Side-chain substitutions in a nanobody designed against MAH_0816

An arginine, carried on a strand among methionines, tyrosines and other charged residues, is the most distinctive feature of the site considered here. The target is the putative lipoprotein MAH_0816 of Mycobacterium avium subsp. hominissuis, and the binder is a 122-residue nanobody. All structures and substitution effects come from computation, and none has been measured in the laboratory.

Target sequence: CSSRSASAVSSTATVTVDGKDSTMHIVKCTQLEWYRMINIGSDFAGAKIVIDQRAHPVTAESVRIQNLNGFTGMYSRGGDGNADLRLSGDKFTITGTAHGYKADKPGDAATATFKIVTAC

Starting nanobody: EVQLVESGGGVVQPGGSLRLSCAASGFTSSIIFMYWYRQAAGIERELIASINSLGDAAYVDSVKGRFTISRDNSENTMYLQMNSLRAEDTGLYYCARDVFFYGGRIEFREYWGQGTLVTVSS

This is the structural model for those sequences.
Amino acid sequence: CSSRSASAVSSTATVTVDGKDSTMHIVKCTQLEWYRMINIGSDFAGAKIVIDQRAHPVTAESVRIQNLNGFTGMYSRGGDGNADLRLSGDKFTITGTAHGYKADKPGDAATATFKIVTAC
Amino acid sequence: EVQLVESGGGVVQPGGSLRLSCAASGFTSSIIFMYWYRQAAGIERELIASINSLGDAAYVDSVKGRFTISRDNSENTMYLQMNSLRAEDTGLYYCARDVFFYGGRIEFREYWGQGTLVTVSS
């Protein structure tokens, strides 16, 4: 019997929001010219990172966090917050702050720290 | 209610052109990225083009030089000009948006239209 690799999803990612880790087993990477787009988790709970590989050093164009540690929010280039990207081998580490809201107080603006460790 | 409606698909001969439109309603503010995807029978949806709020457009290799994505911010509409169409371009074309403001809140789910069919036949 042949072993067949799992579907197009092949990696593990750790997403830390305000110090609480979430381990995700679905990571889908897409390349579109200079953009590396990394989708982690699901529509219900996960993260999406768009990396601009034209930049020196390479930078995060955007980081979206969906329902992790109760937080939903984003960082984008030119907006509030920040993101710092480090590449070591094939591992991306993205850290920063994002603006959004917490599920238990959705009418109140919130800021969260994040750290995302993932590979394609 | 957030809605995306694709239009402009049809039947065309190889080498022909089509212009697809994506009209959005229910959004109240700017968006970061807008996307076109396509899906051939029996295959997962493929991202083929993106455009950001500044108008930076990016494409997969298979369509680069033949397809042009553009946007009209005054009418909240995105377009895909498809030239030099080939049989392998046949499929259902979807527009998508993944970040928007709605009713004073940030919404981060990807929204998809129902698609517009493009058939390239000899």
């Amino acid at each position: 019997c042949s072993s067949r690799s799992a579907s197009a999803v092949s990696s593990t990612a750790t997403v830390t929001v305000d110090g609480k880790d979430s381990t995700m087993h679905i990571v889908k990477c897409t390349q579109l010219e200079w953009y590396r787009m990394i989708n982690i988790g699901s529509d219900f709970a996960g993260a999406k990172i768009v990396i601009d590989q034209r930049a020196h050093p390479v930078t995060a164009e955007s980081v979206r966090i969906q329902n992790l540690n109760g937080f939903t929010g984003m960082y984008s280039r030119g907006g509030d917050g920040n993101a710092d990207l480090r590449l070591s081998g094939d591992k991306f580490t993205i850290t920063g702050t994002a603006h959004g809201y917490k599920a238990d107080k959705p009418g109140d603006a919130a800021t969260a720290t994040f750290k995302i460790v993932t590979a394609c | 209610e957030v809605q995306l409606v694709e239009s402009g698909g049809g039947v065309v001969q190889p080498g022909g052109s089509l212009r697809l439109s994506c009209a959005a309603s229910g959004f109240t503010s700017s968006i970061i990225f807008m996307y076109w995807y396509r899906q051939a029978a029996g295959i997962e949806r493929e991202l083929i083009a993106s455009i950001n709020s500044l108008g930076d457009a990016a494409y997969v290799d298979s369509v680069k030089g033949r397809f042009t994505i553009s946007r009209d911010n005054s009418e909240n509409t995105m377009y895909l000009q498809m030239n030099s169409l080939r049989a392998e371009d046949t499929g259902l074309y979807y527009c998508a948006r993944d970040v928007f403001f709605y009713g004073g809140r940030i919404e981060f789910r990807e929204y998809w239209g129902q698609g517009t069919l493009v058939t390239v036949s000899s």

Residues are numbered sequentially along each chain, not by an antibody scheme. In the starting model, CDR2 and nearby framework residues cover target Leu32 to Tyr35. Binder Phe33 in CDR1 rests against target Tyr35, Val50 and Glu61, while Phe108 in CDR3 lies across the target's distinctive Arg64 and its Thr72, Gly73 and Met74. Binder Asp56, Lys64 and Asp98 form salt bridges with target Arg54, Glu33 and Lys48, respectively. Each variant is built on, and compared with, the best design so far.

Asp56Glu/Asp98Ala/Arg105Gly, spanning CDR2 and CDR3, scores far below the starting design. Alanine cannot keep the salt bridge to target Lys48, and glutamate lengthens the side chain that paired with Arg54, whereas binder Arg105 only grazed target Pro106. Disturbed charge pairing is a plausible cause, but the variant cannot be placed reliably on the target.

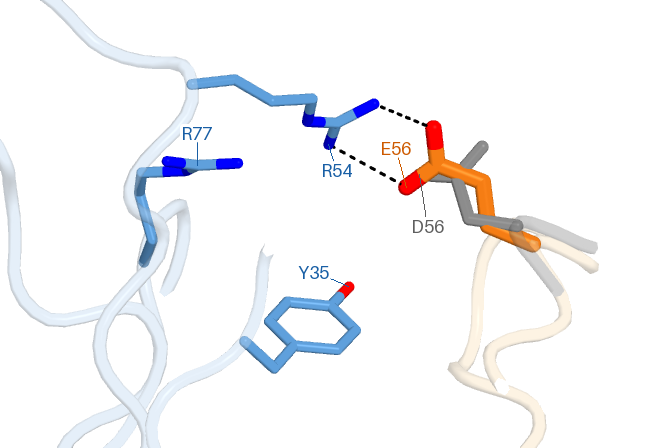
Asp56Glu near target Tyr35, Arg54 and Arg77, with the old side chain in gray, the new one in orange and target residues in blue. These views use one predicted model apiece and draw its polar contacts as dashes; the description keeps to bonds found in a majority of the models.

Predicted affinity decreases with Ser50Trp/Phe108Arg/Arg109Ser. The CDR2 tryptophan reaches target Tyr35, Met37 and Glu61, and Ser109 hydrogen-bonds to target Arg64, but Arg108 keeps none of the phenylalanine's contacts and the nanobody shifts. Added bulk or a positive charge brought near Arg64 could be responsible.

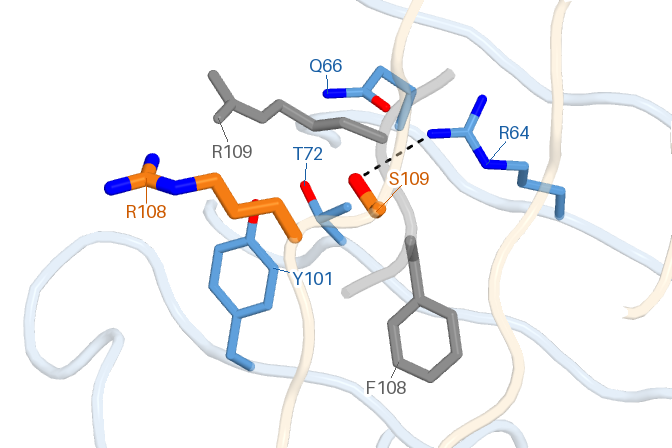
Phe108Arg and Arg109Ser with target Arg64, Gln66, Thr72 and Tyr101, the old binder superposed on the new pose.

Arg109His, in CDR3, leaves predicted affinity essentially unchanged and is not kept. A glancing contact with target Asp43 gives way to one with Arg64. Binder Phe100 gains packing against target Arg64 and Met74 as Ile32 leaves that methionine, apparently an even exchange.

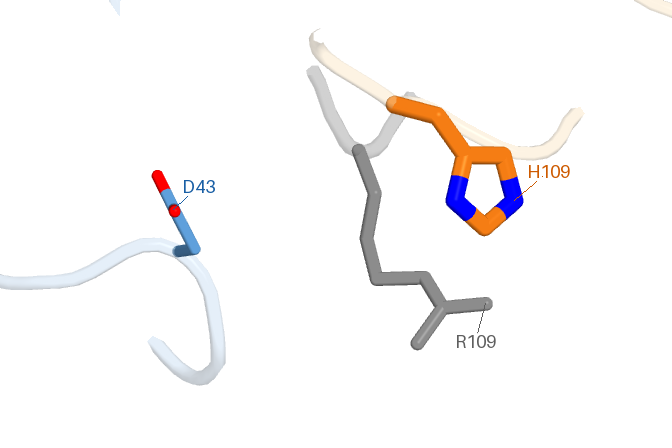
Arg109His beside target Asp43.

The CDR3 variant Asp98Ile/Phe101Tyr/Arg105Gly/Phe108Leu is a poorer predicted binder. It removes the carboxylate that paired with target Lys48 and the ring that covered Arg64 and Met74; binder positions 101 and 105 had little or no contact to lose. Its binding geometry is too uncertain to show what the new side chains do.

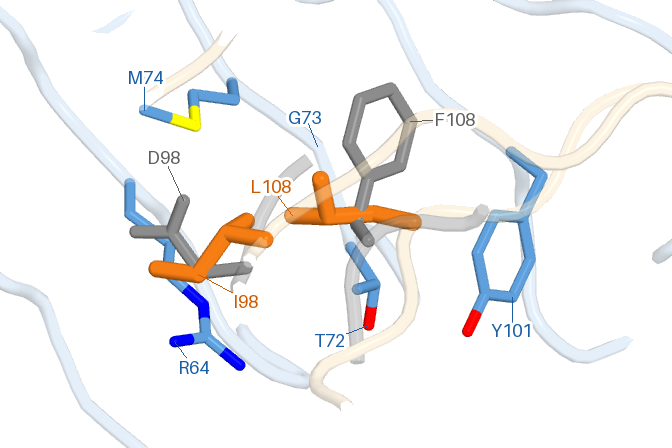
Phe108Leu and Asp98Ile with target Arg64, Thr72, Gly73 and Met74, the old binder superposed on the new pose.

Leu54Glu/Asp98Ile/Ile106Pro is predicted to diminish binding sharply. Leu54 in CDR2 had no stable partner, and Ile106 in CDR3 only brushed target His99 and Tyr101. No dependable complex emerges, as with both earlier variants lacking Asp98. This suggests that the aspartate matters, although it has not been changed alone.

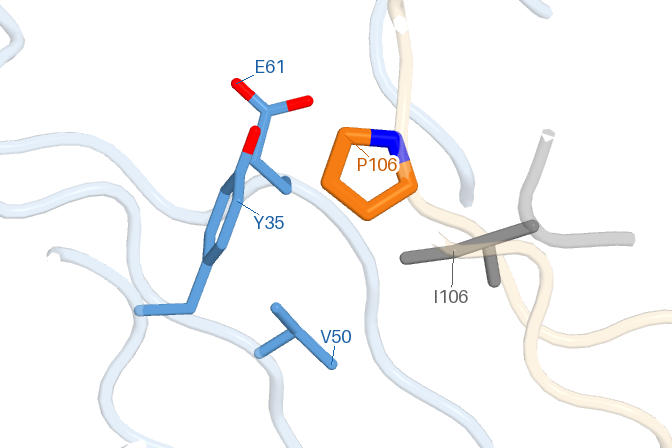
Ile106Pro with target Tyr35, Val50 and Glu61, the old binder superposed on the new pose.

Asp56Asn/Ala58Asp/Ile106Leu/Phe108Leu scores far below the starting design. In CDR2, asparagine removes the charge facing target Arg54, and aspartate puts an acid where alanine nestled against target Leu32 to Tyr35, a stretch that includes Glu33. Either could be costly, as could the CDR3 leucines, but the modelled pose is too doubtful to decide.

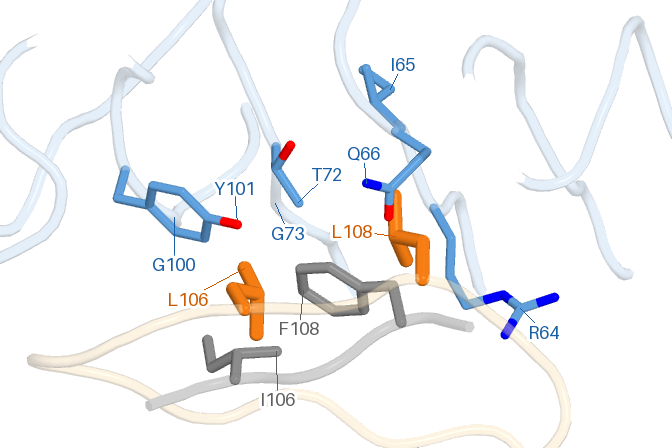
Phe108Leu and Ile106Leu with target Arg64, Thr72, Gly73, Gly100 and Tyr101.

With Asn52Gly/Arg105Trp/Glu110Ala, predicted affinity decreases. Asn52 in CDR2 and Arg105 in CDR3 made only marginal contacts, and Glu110 no lasting one. The variant has no well-defined placement, so the contacts leave this loss unexplained.

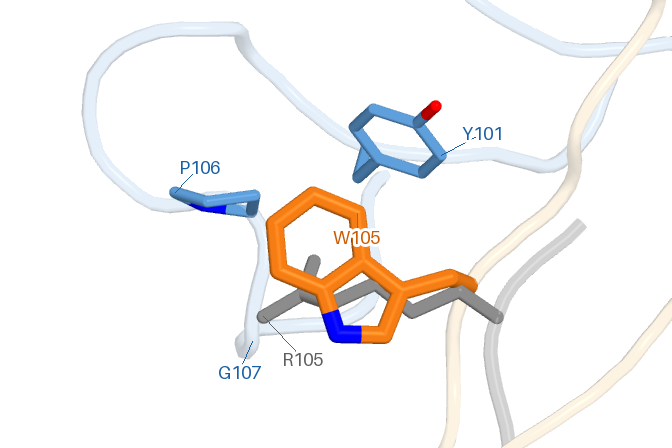
Arg105Trp near target Tyr101, Pro106 and Gly107.

Phe33Leu, in CDR1, is predicted to boost binding and becomes the best design so far. Leucine meets the same target residues as phenylalanine, namely Tyr35, Val50 and Glu61, and binder Asp56 now also lies against target Trp34. Since the substitution stands alone, the gain is its own. A smaller, branched hydrophobic side chain may fit this patch more comfortably than a rigid ring.

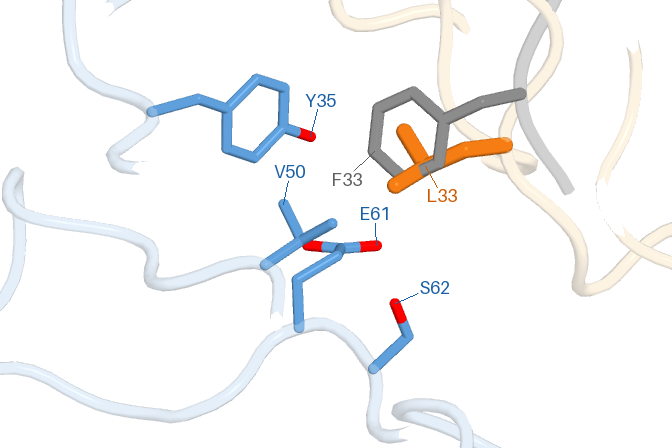
Phe33Leu among target Tyr35, Val50, Glu61 and Ser62.

Adding Ile106Pro gives a variant that scores about level with the Leu33 design and is not retained. Where isoleucine skimmed target Tyr101, proline rests on Met74, and binder Arg105 hydrogen-bonds to the backbone of target Pro106. These gains may be offset as binder Tyr35 and Leu47 leave target Met37, and binder Glu110 approaches the like charge of target Asp43.

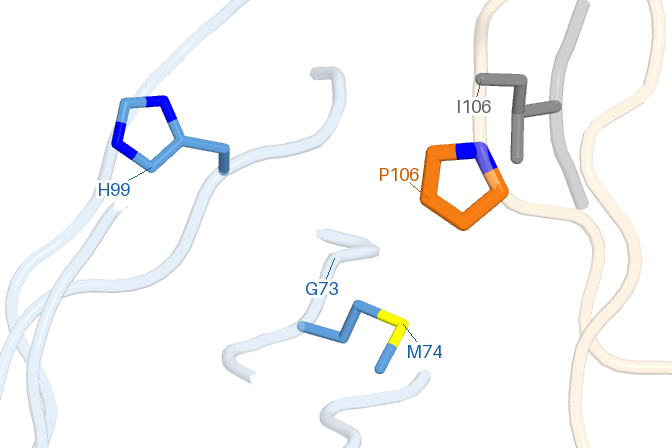
Ile106Pro near target Gly73, Met74 and His99.

Ile32Ser/Ile106Asn/Phe108Thr is a better predicted binder, and all three substitutions are carried forward. Position 32 in CDR1 has no lasting contact in either model, and Asn106 only brushes target Tyr101 and Pro106. Thr108 trades the phenylalanine's packing for light contact with target Arg64, Gln66, Thr72 and Gly73. The contacts do not account for the improvement, but the ring at 108 is evidently dispensable.

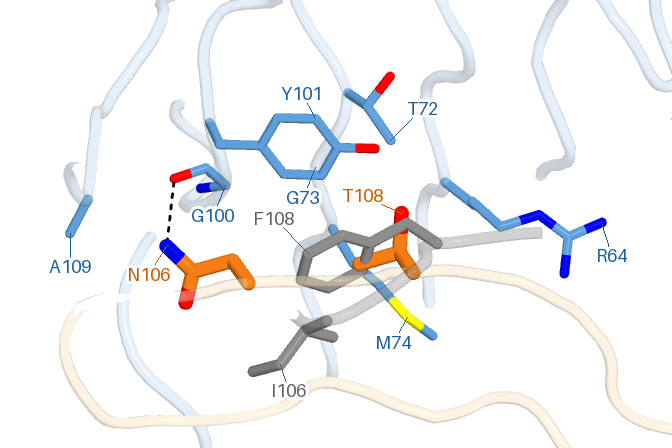
Phe108Thr and Ile106Asn with target Arg64, Thr72, Gly73, Met74 and Tyr101.

Predicted affinity increases greatly with Met34Ser/Tyr102His/Arg105Gly/Glu110Tyr, which becomes the best design so far. In CDR3, His102 lies against target Gly79 and Asp80 and hydrogen-bonds to the aspartate, where tyrosine had no stable partner. Gly105 replaces the arginine's faint contacts with a main-chain hydrogen bond to target Gly100, perhaps because glycine allows backbone conformations that other residues resist. Tyr110 leans on target Lys48 in place of the glutamate's salt bridge, while position 34 in CDR1 stays out of contact. Elsewhere, framework Glu44 pairs with target Lys28 and the backbone of binder Val99 bonds to target Arg64, while binder Tyr35 exchanges its hydrogen bond to target Lys48 for packing on Met37. CDR3 appears better seated, though the credit belongs to the four substitutions together.

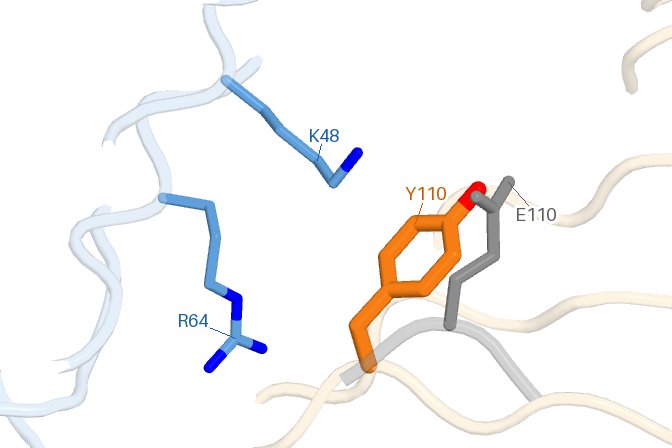
Glu110Tyr beside target Lys48 and Arg64.

His102Tyr/Asn106Ile/Thr108Phe/Tyr110Glu restores four starting residues in CDR3 and scores far below the best design so far. Tyr102 loses hold of target Gly79 and Asp80, and residue 106 moves from target Pro106 to Ala109. Phe108 covers target Gly73, Met74 and His99 but lacks the threonine's backbone bond to Arg64. Glu110 forms salt bridges with target Lys48 and Arg64, yet these do not compensate.

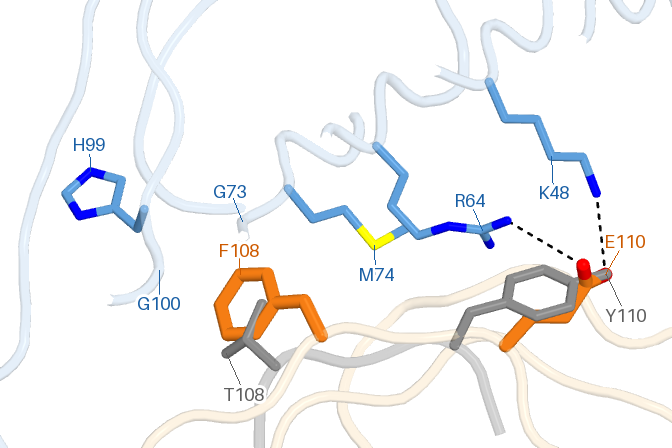
Thr108Phe and Tyr110Glu with target Lys48, Arg64, Gly73, Met74 and His99.

Ala57Leu/Tyr59Asn/His102Tyr/Arg109Ile is a much poorer predicted binder. In CDR2, Leu57 remains marginal and Asn59 keeps the backbone bond to target Glu33. In CDR3, Tyr102 loses the hydrogen bond to target Asp80, and Ile109 rests against target Arg64 without the former backbone bond or the contact with Tyr101. The nanobody also shifts, parting its Asp56 from target Arg54, so the damage probably involves both loops.

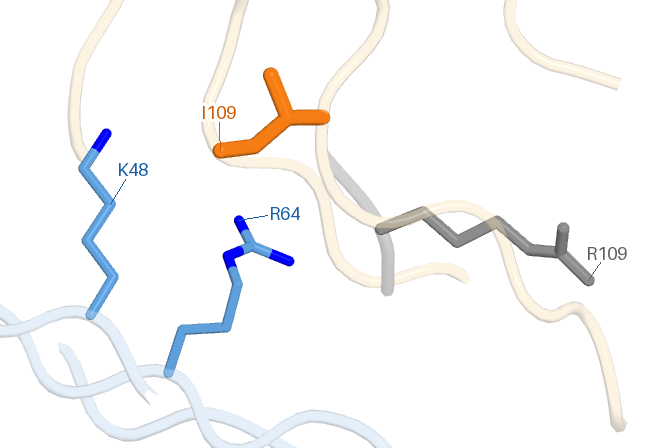
Arg109Ile with target Lys48 and Arg64, the old binder superposed on the new pose.

The CDR3 reversions His102Tyr/Gly105Arg/Asn106Ile/Thr108Phe are predicted to diminish binding greatly. Ile106 and Phe108 both find surfaces to cover, and Phe108 here keeps the backbone bond to target Arg64. However, the hydrogen bonds from 102 to target Asp80 and from 105 to target Gly100 disappear. His102Tyr is common to this variant and the previous two, which implicates the histidine without isolating it.

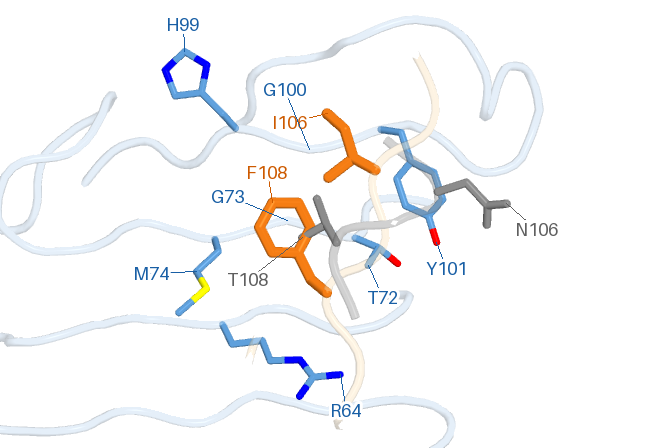
Thr108Phe and Asn106Ile with target Arg64, Gly73, Met74, Gly100 and Tyr101, the old binder superposed on the new pose.

Ala57Tyr alone, in CDR2, scores far below the best design so far. Like alanine, tyrosine only skims target Glu33 and Trp34, but binder Leu33, Leu47 and Ala58 lose their packing on target Val50, Leu32 and Trp34, respectively. The large ring seems to unsettle the surrounding hydrophobic contacts while adding little of its own.

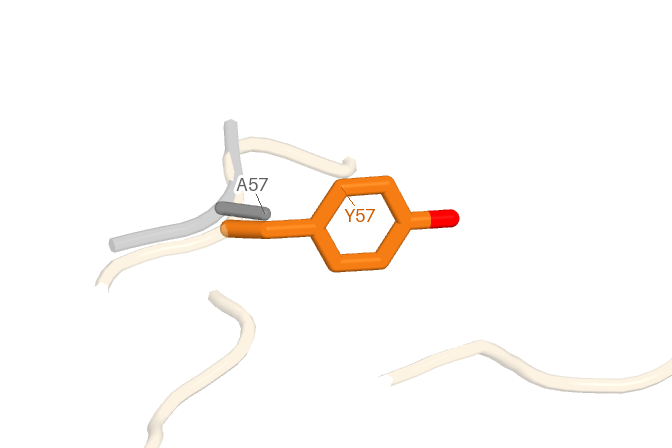
Ala57Tyr, with no target residue near enough to be drawn.

For Gly103Arg, in CDR3, predicted affinity decreases. The glycine's backbone hydrogen-bonded to target Asp80, whereas arginine finds no lasting partner despite its complementary charge. The nanobody moves, gaining CDR2 contacts with target Glu61 and Arg77 but losing packing by its own Asp98 and Phe100. The loop's shape may matter more here than charge.

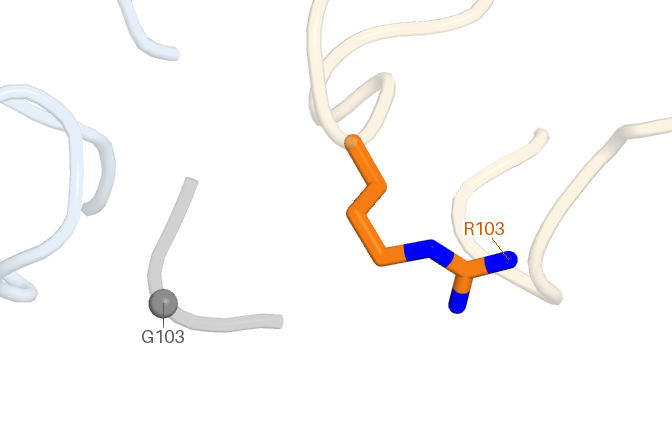
Gly103Arg, the old binder superposed on the new pose, with no target residue near enough to be drawn.

Thr108Gln makes a far poorer predicted binder. Threonine sat against target Gly73 and Gly100 with its backbone bonded to Arg64, while the longer glutamine lies against target Asp43 in a displaced complex. Binder Asp98 loses its packing on target Arg64, and binder Glu44 its salt bridge to Lys28. Polarity alone seems insufficient at this CDR3 position, where the threonine's compact shape probably suits the two glycines.

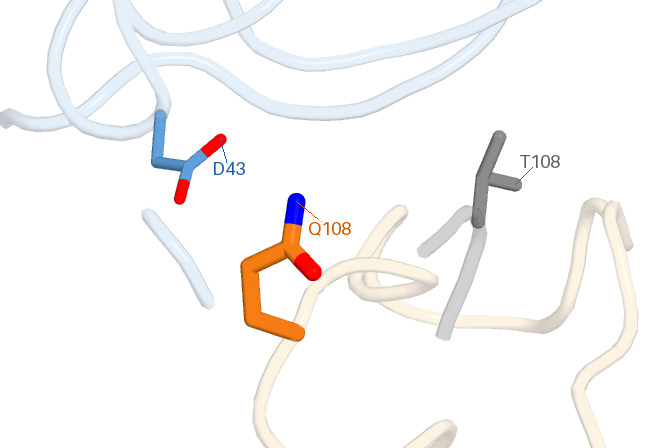
Thr108Gln beside target Asp43, the old binder superposed on the new pose.

Gly103Asn is predicted to diminish binding. As with arginine, the backbone bond to target Asp80 is lost, and further along CDR3, Gly105, Asn106 and Thr108 give up contacts with target Gly100, Pro106 and Gly73. That two such different side chains both score below glycine suggests that the loop needs its small size or backbone freedom.

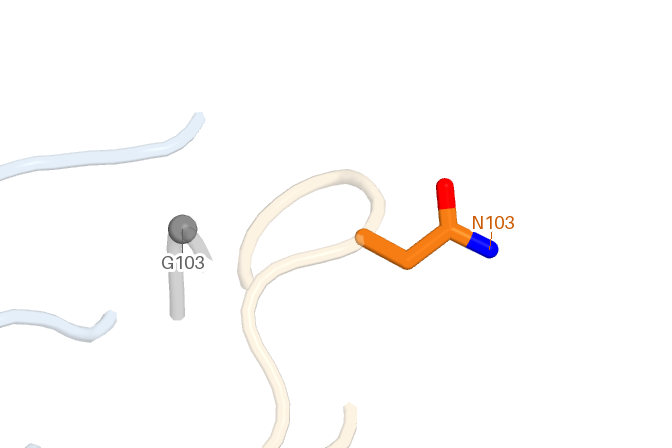
Gly103Asn, the old binder superposed on the new pose, with no target residue near enough to be drawn.

The best design overall carries Ile32Ser/Phe33Leu/Met34Ser/Tyr102His/Arg105Gly/Ile106Asn/Phe108Thr/Glu110Tyr. It scores far above the starting nanobody, and its interface is modelled with confidence.

Final sequence: EVQLVESGGGVVQPGGSLRLSCAASGFTSSISLSYWYRQAAGIERELIASINSLGDAAYVDSVKGRFTISRDNSENTMYLQMNSLRAEDTGLYYCARDVFFHGGGNETRYYWGQGTLVTVSS

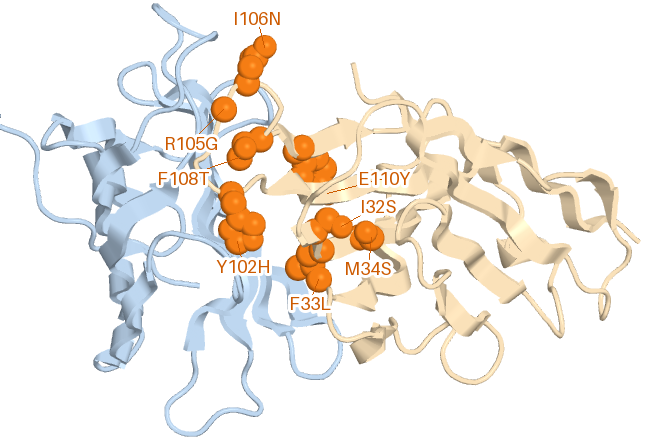
The final complex, with the target in pale blue, the binder in pale orange and the side chains that differ from the start as orange spheres.

Against this target, the predictions favor a CDR3 that lies close enough to bond through its backbone. Target Arg64 is the center of that arrangement, engaging the main chain of binder Val99, Thr108 and Arg109 and forming a salt bridge with Asp98. The preferred loop has histidine at 102 and glycine at 103 for target Asp80, glycine at 105 for target Gly100, and a compact threonine at 108. Its aromatic Phe100 and Tyr110 cover target Met74 and Lys48, respectively. Single substitutions support Gly103 and Thr108, whereas the other preferences rest on grouped changes or modelled contacts.

Outside CDR3, the predictions favor leucine over phenylalanine at binder position 33 and a small residue at 57. The best model also keeps nonpolar Leu47, Ala58 and Val60 around target Leu32, and charged Glu44, Asp56 and Lys64 opposite target Lys28, Arg54 and Glu33. The changes to avoid are a bulky ring at 57, a side chain at 103, glutamine at 108 and, less certainly, the loss of Asp98 or His102. Extra packing or a new salt bridge is not expected to help if it comes at the cost of the hydrogen bonds that seat CDR3.